# Reshaping an antibody interface against a DUF2555 protein

The target was a DUF2555 domain-containing protein from Prochlorococcus: MKFISENQISAELVNSFDEEMTIELAKRLEEDNYNTPFDGLKDWHLLRALAINRPELTTNYIHLLDQEPFDEN

The starting antibody Fv, numbered sequentially along each chain, was: VH: EVHLVESGGGLVQPGRSLRLSCAASGFTFSRYFMHWVRQAPGKGLEWVSDINRNGDYQGYADSVKGRFTVSRDNAKNSLYLQMNSLRGEDTAIYYCAKLLIIFGSGPSLAMDVWGQGTTVTVSS VL: DIQMTQSPILLSASVGDRVTITCRASQSISYYLNWYQQRTNGSPRLLIYAASSLYSGVPSRFSGSGSGTDFTLTINSLQPDDEADYYCQQFDDDTGYTFGAGTRLEIK

Here is the predicted structure of the unmutated complex.
């Protein structure tokens, strides 16, 4: 399993991220073209961990963490 | 306004095939994973299948693998379940369901909108 | 496979009561658990997602708690319309989606 569960998001992984990796993560979440919803959930948790611990990387991507679960315009 | 409506259920003999449809309205169908869940008479809920947004990746419960095929037509806002080699244990109400949006509300792989169901009876 | 054990199978209670329904997973599922209500002849209705988050439009007398293996759904101040079957549902990338066997809540 290459995707990261909530319990596998380590400080080492978070600290290893750079801007390019964060852009790629955000792109996957924006495209939302995952094979399974578990893959999307793992990326969401990773972006959230980055927003908490590395906010300098995620300034432009906070909108991906803030969607209404039911309502769609 | 958000609606899912299943159709295509009926009485069929074992070994025969049946195709279920689920018509979606009130939301952007092509943005959501969709599910089939069934409920045998007097029993609980059993997940059957899911399909991703584009329809190019499908999941199945072990009990239906090789016999059932899920598909979708995003231009028609429709989800389908082709059921082949039907058995008595496939007798159930079949529901389609929409997956909740993955993020913004915390981690959730919940099914927030369900149809009314369509009944499949497999009996000789 | 992850097995979900739901208890009690049948619960009888009175309007105004506080009731608790339990769901236990055979291995840790973190907080990846949802609760549904199904009234007689009705479709499932989402109540609680992610163990404790209340779904939009669900009355606040419903609440969920737990993580890991032990989860509870609590209904405070039971109402007549709460008579239903209740299901927990886990999700896991190895096993997919598994529902508990259900709890029938009867109002006396």
């Amino acid at each position: 399993m290459k995707f990261i569960s909530e319990n596998q998001i380590s400080a080492e992984l978070v600290n290893s991220f750079d801007e390019e990796m964060t852009i790629e993560l955000a792109k996957r979440l924006e495209e939302d073209n995952y094979n399974t919803p578990f893959d999307g959930l793992k990326d969401w948790h990773l972006l959230r961990a980055l927003a908490i611990n590395r906010p300098e990387l995620t300034t432009n991507y906070i909108h991906l963490l803030d969607q209404e679960p039911f309502d769609e315009n | 306004e958000v609606h899912l409506v299943e159709s295509g259920g009926g009485l069929v003999q074992p070994g025969r095939s049946l195709r279920l449809s689920c018509a979606a309205s009130g939301f952007t169908f092509s943005r959501y994973f969709m599910h089939w869940v069934r409920q045998a008479p007097g029993k609980g809920l059993e997940w059957v299948s899911d399909i991703n947004r584009n329809g190019d990746y499908q999941g199945y419960a072990d009990s239906v693998k090789g016999r059932f095929t899920v598909s979708r037509d995003n231009a028609k806002n429709s989800l389908y379940l082709q059921m082949n080699s039907l058995r008595g244990e496939d007798t159930a109400i079949y529901y389609c369901a929409k997956l909740l949006i993955i993020f913004g509300s915390g981690p959730s792989l919940a099914m927030d909108v369900w149809g009314q169901g369509t009944t499949v009876t497999v009996s000789s | 496979d992850i097995q979900m054990t739901q208890s009690p199978i049948l619960l009888s209670a009175s309007v105004g009561d506080r009731v608790t329904i339990t769901c236990r997973a055979s291995q840790s599922i973190s907080y990846y658990l949802n609760w549904y209500q199904q009234r007689t002849n009705g479709s499932p209705r989402l109540l609680i997602y992610a163990a404790s988050s209340l779904y939009s439009g669900v009355p606040s007398r419903f609440s969920g708690s737990g993580s890991g293996t032990d989860f509870t759904l609590t209904i405070n101040s039971l109402q007549p319309d709460d008579e239903a079957d209740y299901y927990c549902q886990q999700f896991d990338d190895d096993t997919g989606y598994t529902f508990g066997a259900g709890t029938r809540l009867e109002i006396k």

All structures and effects described here were computed, and none was measured in an experiment.

## The surface around the target's P37, F38 and W44

The first design paired heavy F33D with light F91M. Heavy F33 had rested on the target's N35, T36 and P37, and light F91 on its F38. Predicted affinity fell sharply, and no reliable pose emerged. Pressing a charge against proline may have been costly, though both rings were removed together.

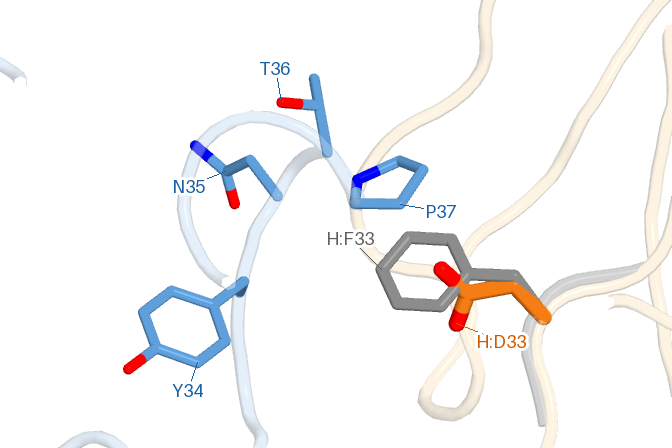
Heavy F33D beside the target's N35, T36 and P37, with old side chains in gray, new ones in orange and target residues in blue. These views use one predicted model apiece and draw its polar contacts as dashes; the description keeps to bonds found in a majority of the models.

Next came heavy F33V, G104Y and G106Y, replacing that same heavy-chain ring and two glycines that only grazed the target around W44. Computed binding was about level with the parent, the best design so far, which was kept. Heavy V33 held only the target's P37, while heavy Y104 reached its L29, L64 and Q67, with a backbone hydrogen bond to W44, and heavy Y106 met its P69. Gains and losses may have cancelled.

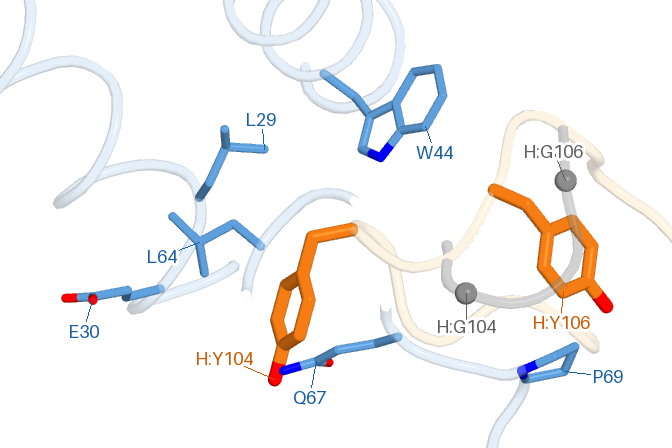
Heavy G104Y and G106Y near the target's L29, W44, L64, Q67 and P69.

Heavy G104P and light F91R changed the glycine near the target's W44 and the ring on its F38. This design came out behind in the prediction and had no dependable pose. Proline may have constrained the loop, or arginine may have suited the nonpolar contact poorly.

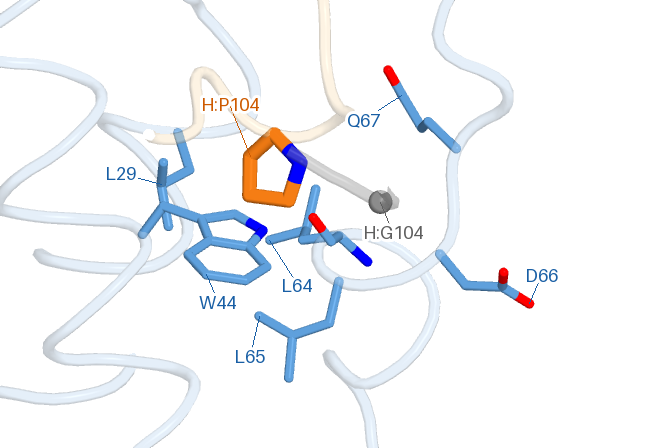
Heavy G104P near the target's W44, L65 and Q67.

Heavy P107L replaced a proline lying against the target's L41 and W44, and light Y97R a tyrosine that brushed its P37 and F38. Predicted affinity hardly moved, so the parent stayed. In a shifted pose, heavy L107 touched the target's P37, F38, L41 and F70, and light R97 found no stable partner. Heavy L99 lost the target's P37, suggesting a trade of one nonpolar contact for another.

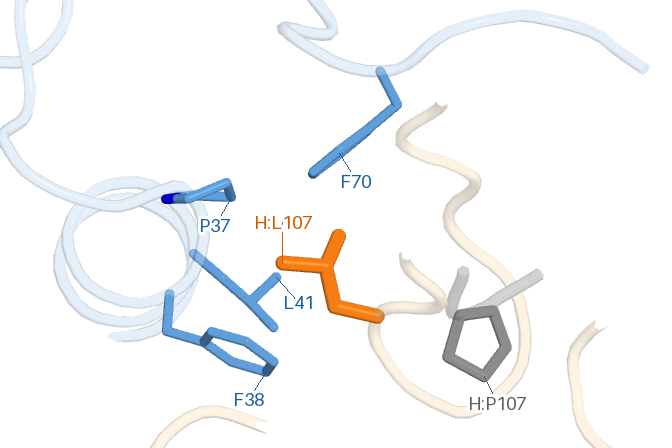
Heavy P107L among the target's P37, F38, L41 and F70.

Another design combined heavy F33G, heavy G104S and light Y55V. Only heavy F33, on the target's N35 to P37, had made a substantial contact. Computed binding went down, and the pose was unresolved. Stripping that side chain away was a plausible cause, though it was not tested alone.

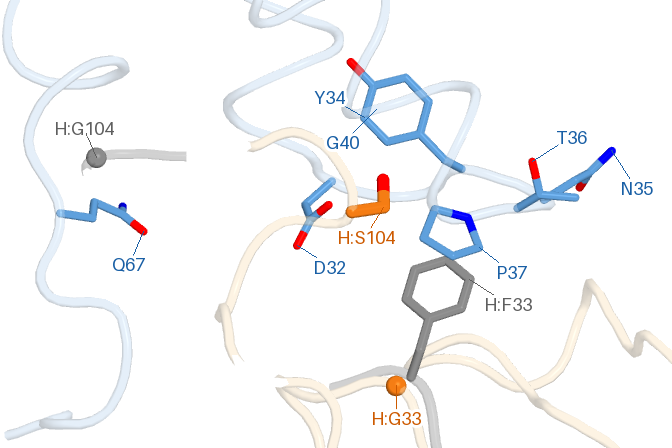
Heavy G104S and F33G with the target's N35, T36, P37 and Q67.

## The polar patches at the target's K42, D32 and N33

Heavy I101E changed a residue skimming the target's Q67 to P69, and light D93E one that lay against its M1 and F38. Predicted affinity rose, and this became the parent. Light E93 kept the target's F38 and formed a salt bridge with its K42, despite the like charge of D39 nearby. Heavy E101 merely brushed the target's P37. The longer acid's reach may have helped, but neither mutation was isolated.

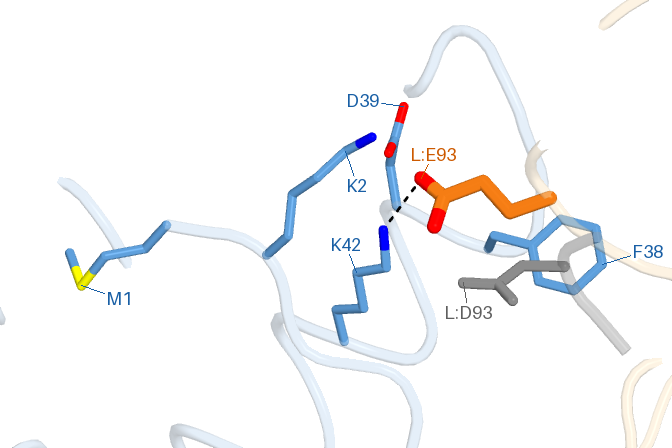
Light D93E beside the target's F38, D39 and K42.

On that parent came heavy R53K, heavy S108T and light F91L. Heavy R53 had formed a salt bridge with the target's D32, heavy S108 had no lasting contact, and light F91 lay on the target's F38. The design came out ahead in the prediction, and all three were carried forward. The lysine kept the bridge and the leucine kept the nonpolar contact, while heavy T108 stayed out of contact. The pose shifted, bringing heavy N54 more fully against the target's N33 and letting heavy Y32 hydrogen-bond to its D71. These conservative swaps may have let the antibody seat better.

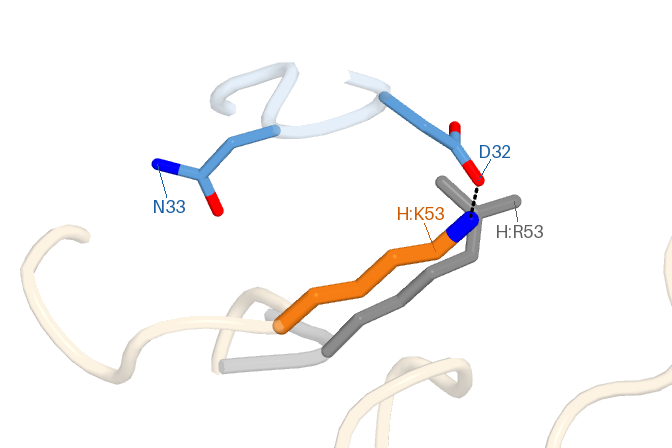
Heavy R53K beside the target's D32 and N33.

Heavy N54S and L99F followed. The asparagine had leaned on and hydrogen-bonded to the target's N33, and the leucine had touched its P37. Computed binding went up, making this the parent. Heavy S54 preserved the hydrogen bonding, and heavy F99 covered the same proline, a partner that often suits aromatic rings. Elsewhere, heavy T28 gained hydrogen bonding to the target's D71 as heavy K98 lost a salt bridge to it, and heavy L109 left the target's P37 and F38. The benefit could have come from either mutation or this rearrangement.

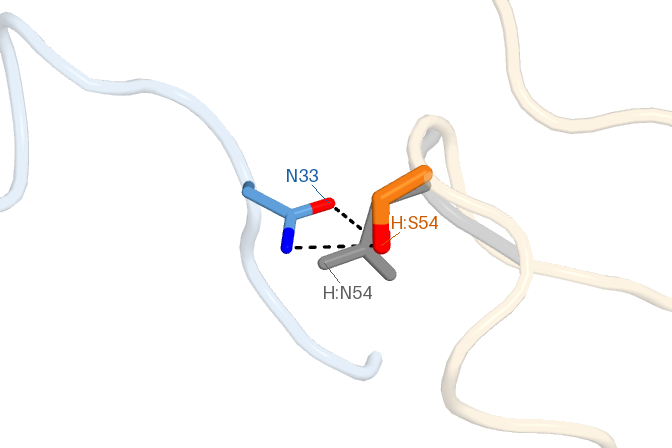
Heavy N54S beside the target's N33.

## CDR-H3, CDR-H2 and the light-chain edge

Heavy F103G was tried with light S28G and Y97R. In this parent, heavy F103 lay across the target's G40, L41 and W44, light S28 grazed its K2, and light Y97 rested on its F38. Predicted affinity was much lower. The pose moved, heavy G103 and light R97 made only glancing contacts, and light G28 made no steady one. Light Y97R had appeared earlier in a neutral design, so suspicion fell on losing heavy F103, although the tyrosine also had more to lose by now.

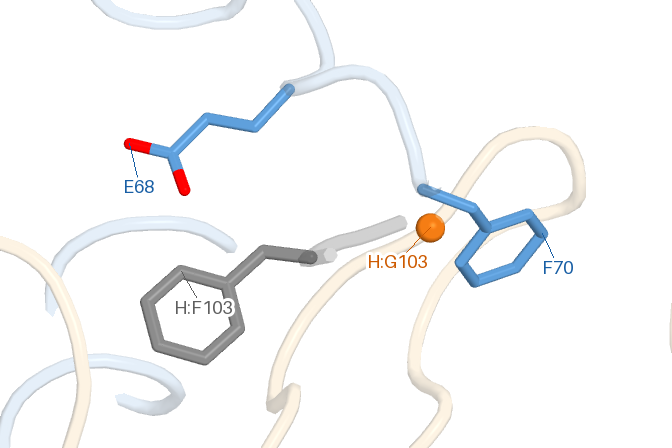
Heavy F103G with the target's E68 and F70.

Heavy K53G and light E93D altered the residues forming salt bridges with the target's D32 and K42, respectively. Computed binding went down. Heavy G53 lost its partner and the pose shifted, but light D93 still bridged to the target's K42. That pointed to the missing lysine as the likelier cause, and showed that the shorter acid could reach after all in this setting.

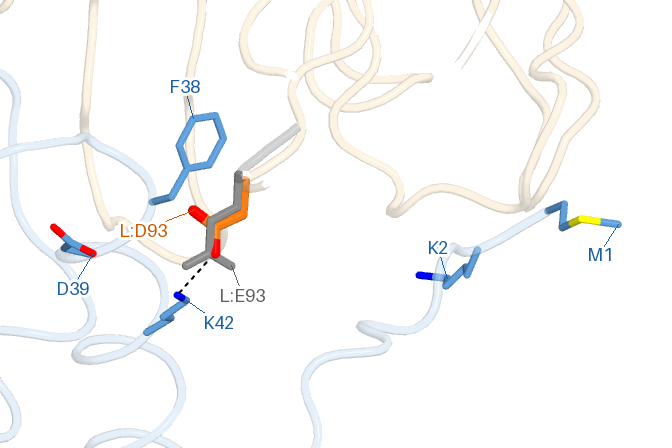
Light E93D beside the target's F38, D39 and K42.

The next design carried heavy P107Y, light Y32L and light D94I, at positions that had touched the target's L41, F3 and M1, respectively. Predicted affinity was essentially unchanged, and the parent was retained. Heavy Y107 spread over the target's L41, W44 and H45, while light L32 only skimmed its F38 and L41 and light I94 lost contact. Heavy T28 also let go of the target's D71. The larger ring may have offset these losses.

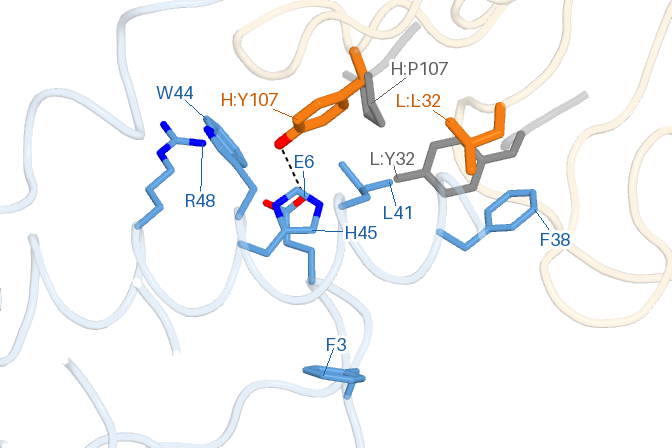
Heavy P107Y and light Y32L near the target's F3, L41, W44 and H45.

## The target's N35 to P37 stretch and its flanks

Heavy F99E was combined with light I29D and Y97I. Heavy F99 had covered the target's P37 and light Y97 its F38, while light I29 had no steady contact. The design came out far behind in the prediction, without a trustworthy pose. An acid would be a poor match for the proline, and the new aspartate could also have disturbed its own loop.

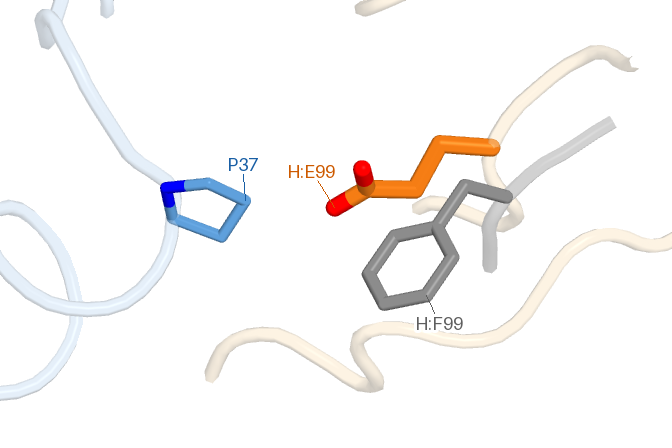
Heavy F99E beside the target's P37.

Heavy Y32G and F33H changed neighboring rings, the first just touching the target's F70 and D71, the second resting on its N35 to P37. Predicted affinity fell steeply. In the shifted pose, heavy H33 kept only the target's P37, heavy G32 had no stable contact, and heavy T28 lost the target's D71. Valine at heavy 33 had made the same reduced contact in a neutral design, so histidine's polarity, a loop loosened by glycine or the absence of compensating contacts may have mattered.

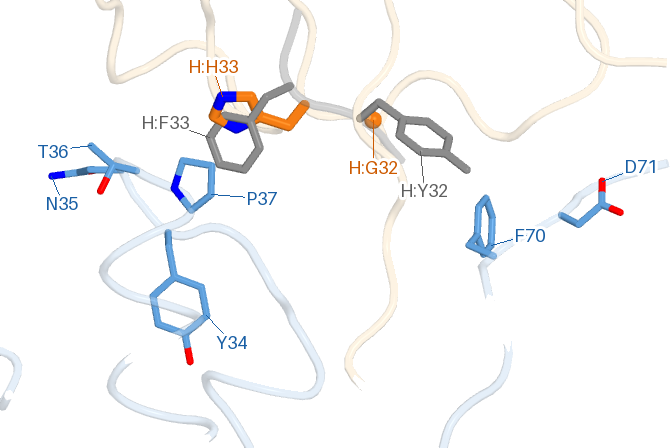
Heavy F33H and Y32G with the target's N35, T36, P37, F70 and D71.

Heavy R31I replaced an arginine lying on the target's F70, and light E93Q neutralized the acid paired with its K42. Computed binding held roughly steady, and neither was adopted. Heavy I31 lost contact, while light Q93 stayed on the target's F38 and hydrogen-bonded to its K42. Relief from the repulsion with the target's D39 may have balanced the lost salt bridge.

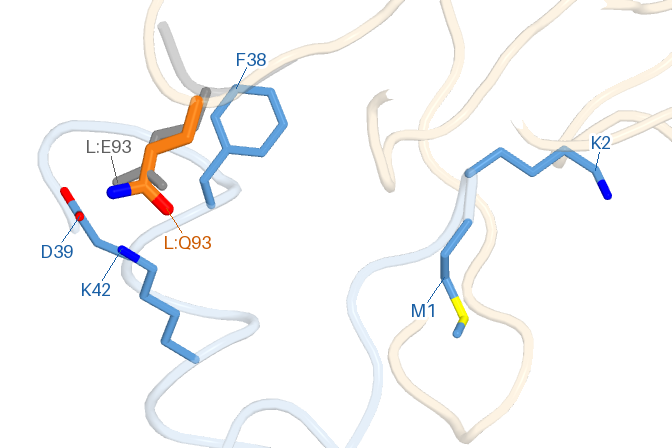
Light E93Q beside the target's F38, D39 and K42.

Heavy F33I and F99I exchanged both rings on the target's P37, alongside light S28L at a glancing contact with its K2. Predicted affinity was far lower, and no convincing pose was found. Valine at heavy 33 and leucine at heavy 99 had each been workable in other designs, so losing both rings at once may have been the problem.

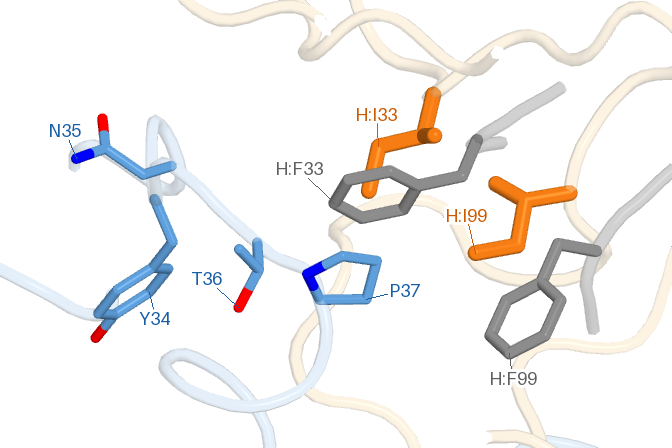
Heavy F33I and F99I around the target's N35, T36 and P37.

Heavy Y32L, N52R and F99T came next. The tyrosine had grazed the target's F70 and D71, the asparagine had touched its N35 and hydrogen-bonded to the backbone of its Y34, and the phenylalanine had sat on its P37. Computed binding went down sharply, leaving the pose uncertain. Arginine may have been too long for that backbone contact, and threonine too small and polar to cover the proline.

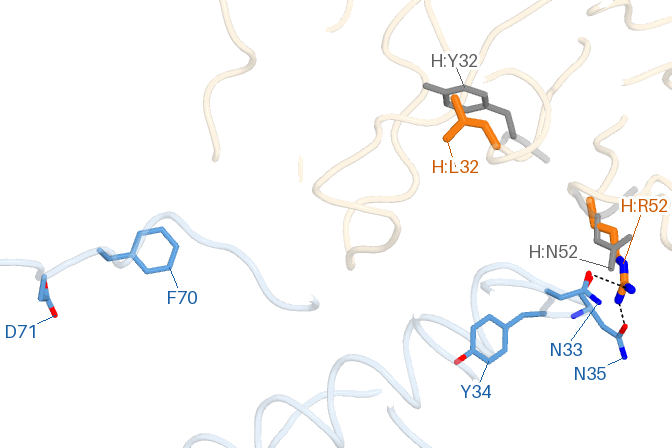
Heavy N52R and Y32L near the target's Y34, N35, F70 and D71.

Heavy R31F, F103Y and G104E changed residues that had, in turn, rested on the target's F70, covered its G40, L41 and W44, and brushed its W44 and H45. The prediction put this design about even with the parent, which stayed. Heavy Y103 preserved the ring's contacts and added the target's Q67. Heavy E104 lay against the target's W44 but near its acidic D66, while heavy F31 made no lasting contact. The added packing may have been offset by repulsion and lost contacts.

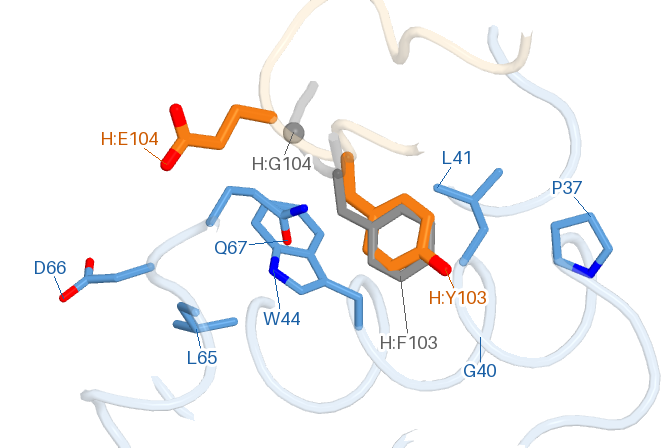
Heavy F103Y and G104E near the target's G40, L41, W44, D66 and Q67.

## What this target wants from a binder

The best design carried heavy R53K, N54S, L99F, I101E and S108T with light F91L and D93E. Its predicted affinity was far higher than the start's, though its modelled interface was only moderately confident.

Its sequence was: VH: EVHLVESGGGLVQPGRSLRLSCAASGFTFSRYFMHWVRQAPGKGLEWVSDINKSGDYQGYADSVKGRFTVSRDNAKNSLYLQMNSLRGEDTAIYYCAKFLEIFGSGPTLAMDVWGQGTTVTVSS VL: DIQMTQSPILLSASVGDRVTITCRASQSISYYLNWYQQRTNGSPRLLIYAASSLYSGVPSRFSGSGSGTDFTLTINSLQPDDEADYYCQQLDEDTGYTFGAGTRLEIK

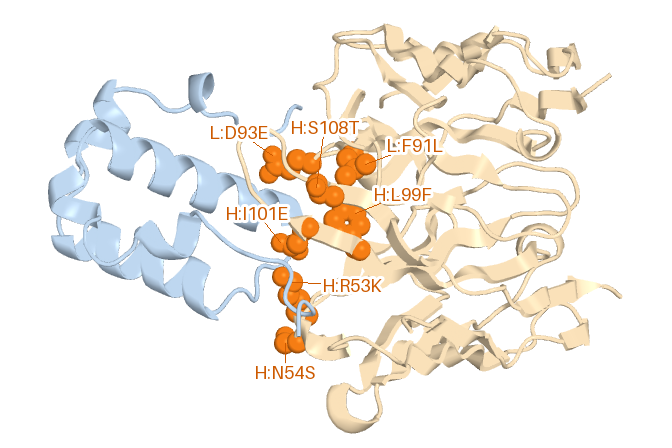
The final complex, with the target in pale blue, the binder in pale orange and side chains that differ from the start as orange spheres.

Because mutations always came in groups, each preference is an inference. The predictions favored nonpolar cover for the target's P37, best supplied by phenylalanines at heavy 33 and 99, and an aromatic ring at heavy 103 against its G40, L41 and W44. The target's F38 was well served by leucine at light 91 and tyrosine at light 97.

Around that core, they favored a positive side chain at heavy 53 for the target's D32, and compact hydrogen-bonding residues at heavy 52 and 54 for its Y34 backbone and N33. Light 93 suited a partner for the target's K42, with glutamate and glutamine faring similarly. Heavy 31 and 107 appeared more forgiving.

The predictions argued against acids facing the target's P37, removing both rings from that proline, and cutting heavy 33, 53 or 103 back to glycine. Extra bulk in CDR-H3 made new contacts at heavy 104, 106 and 107, but brought no net gain in computed binding in the combinations tried.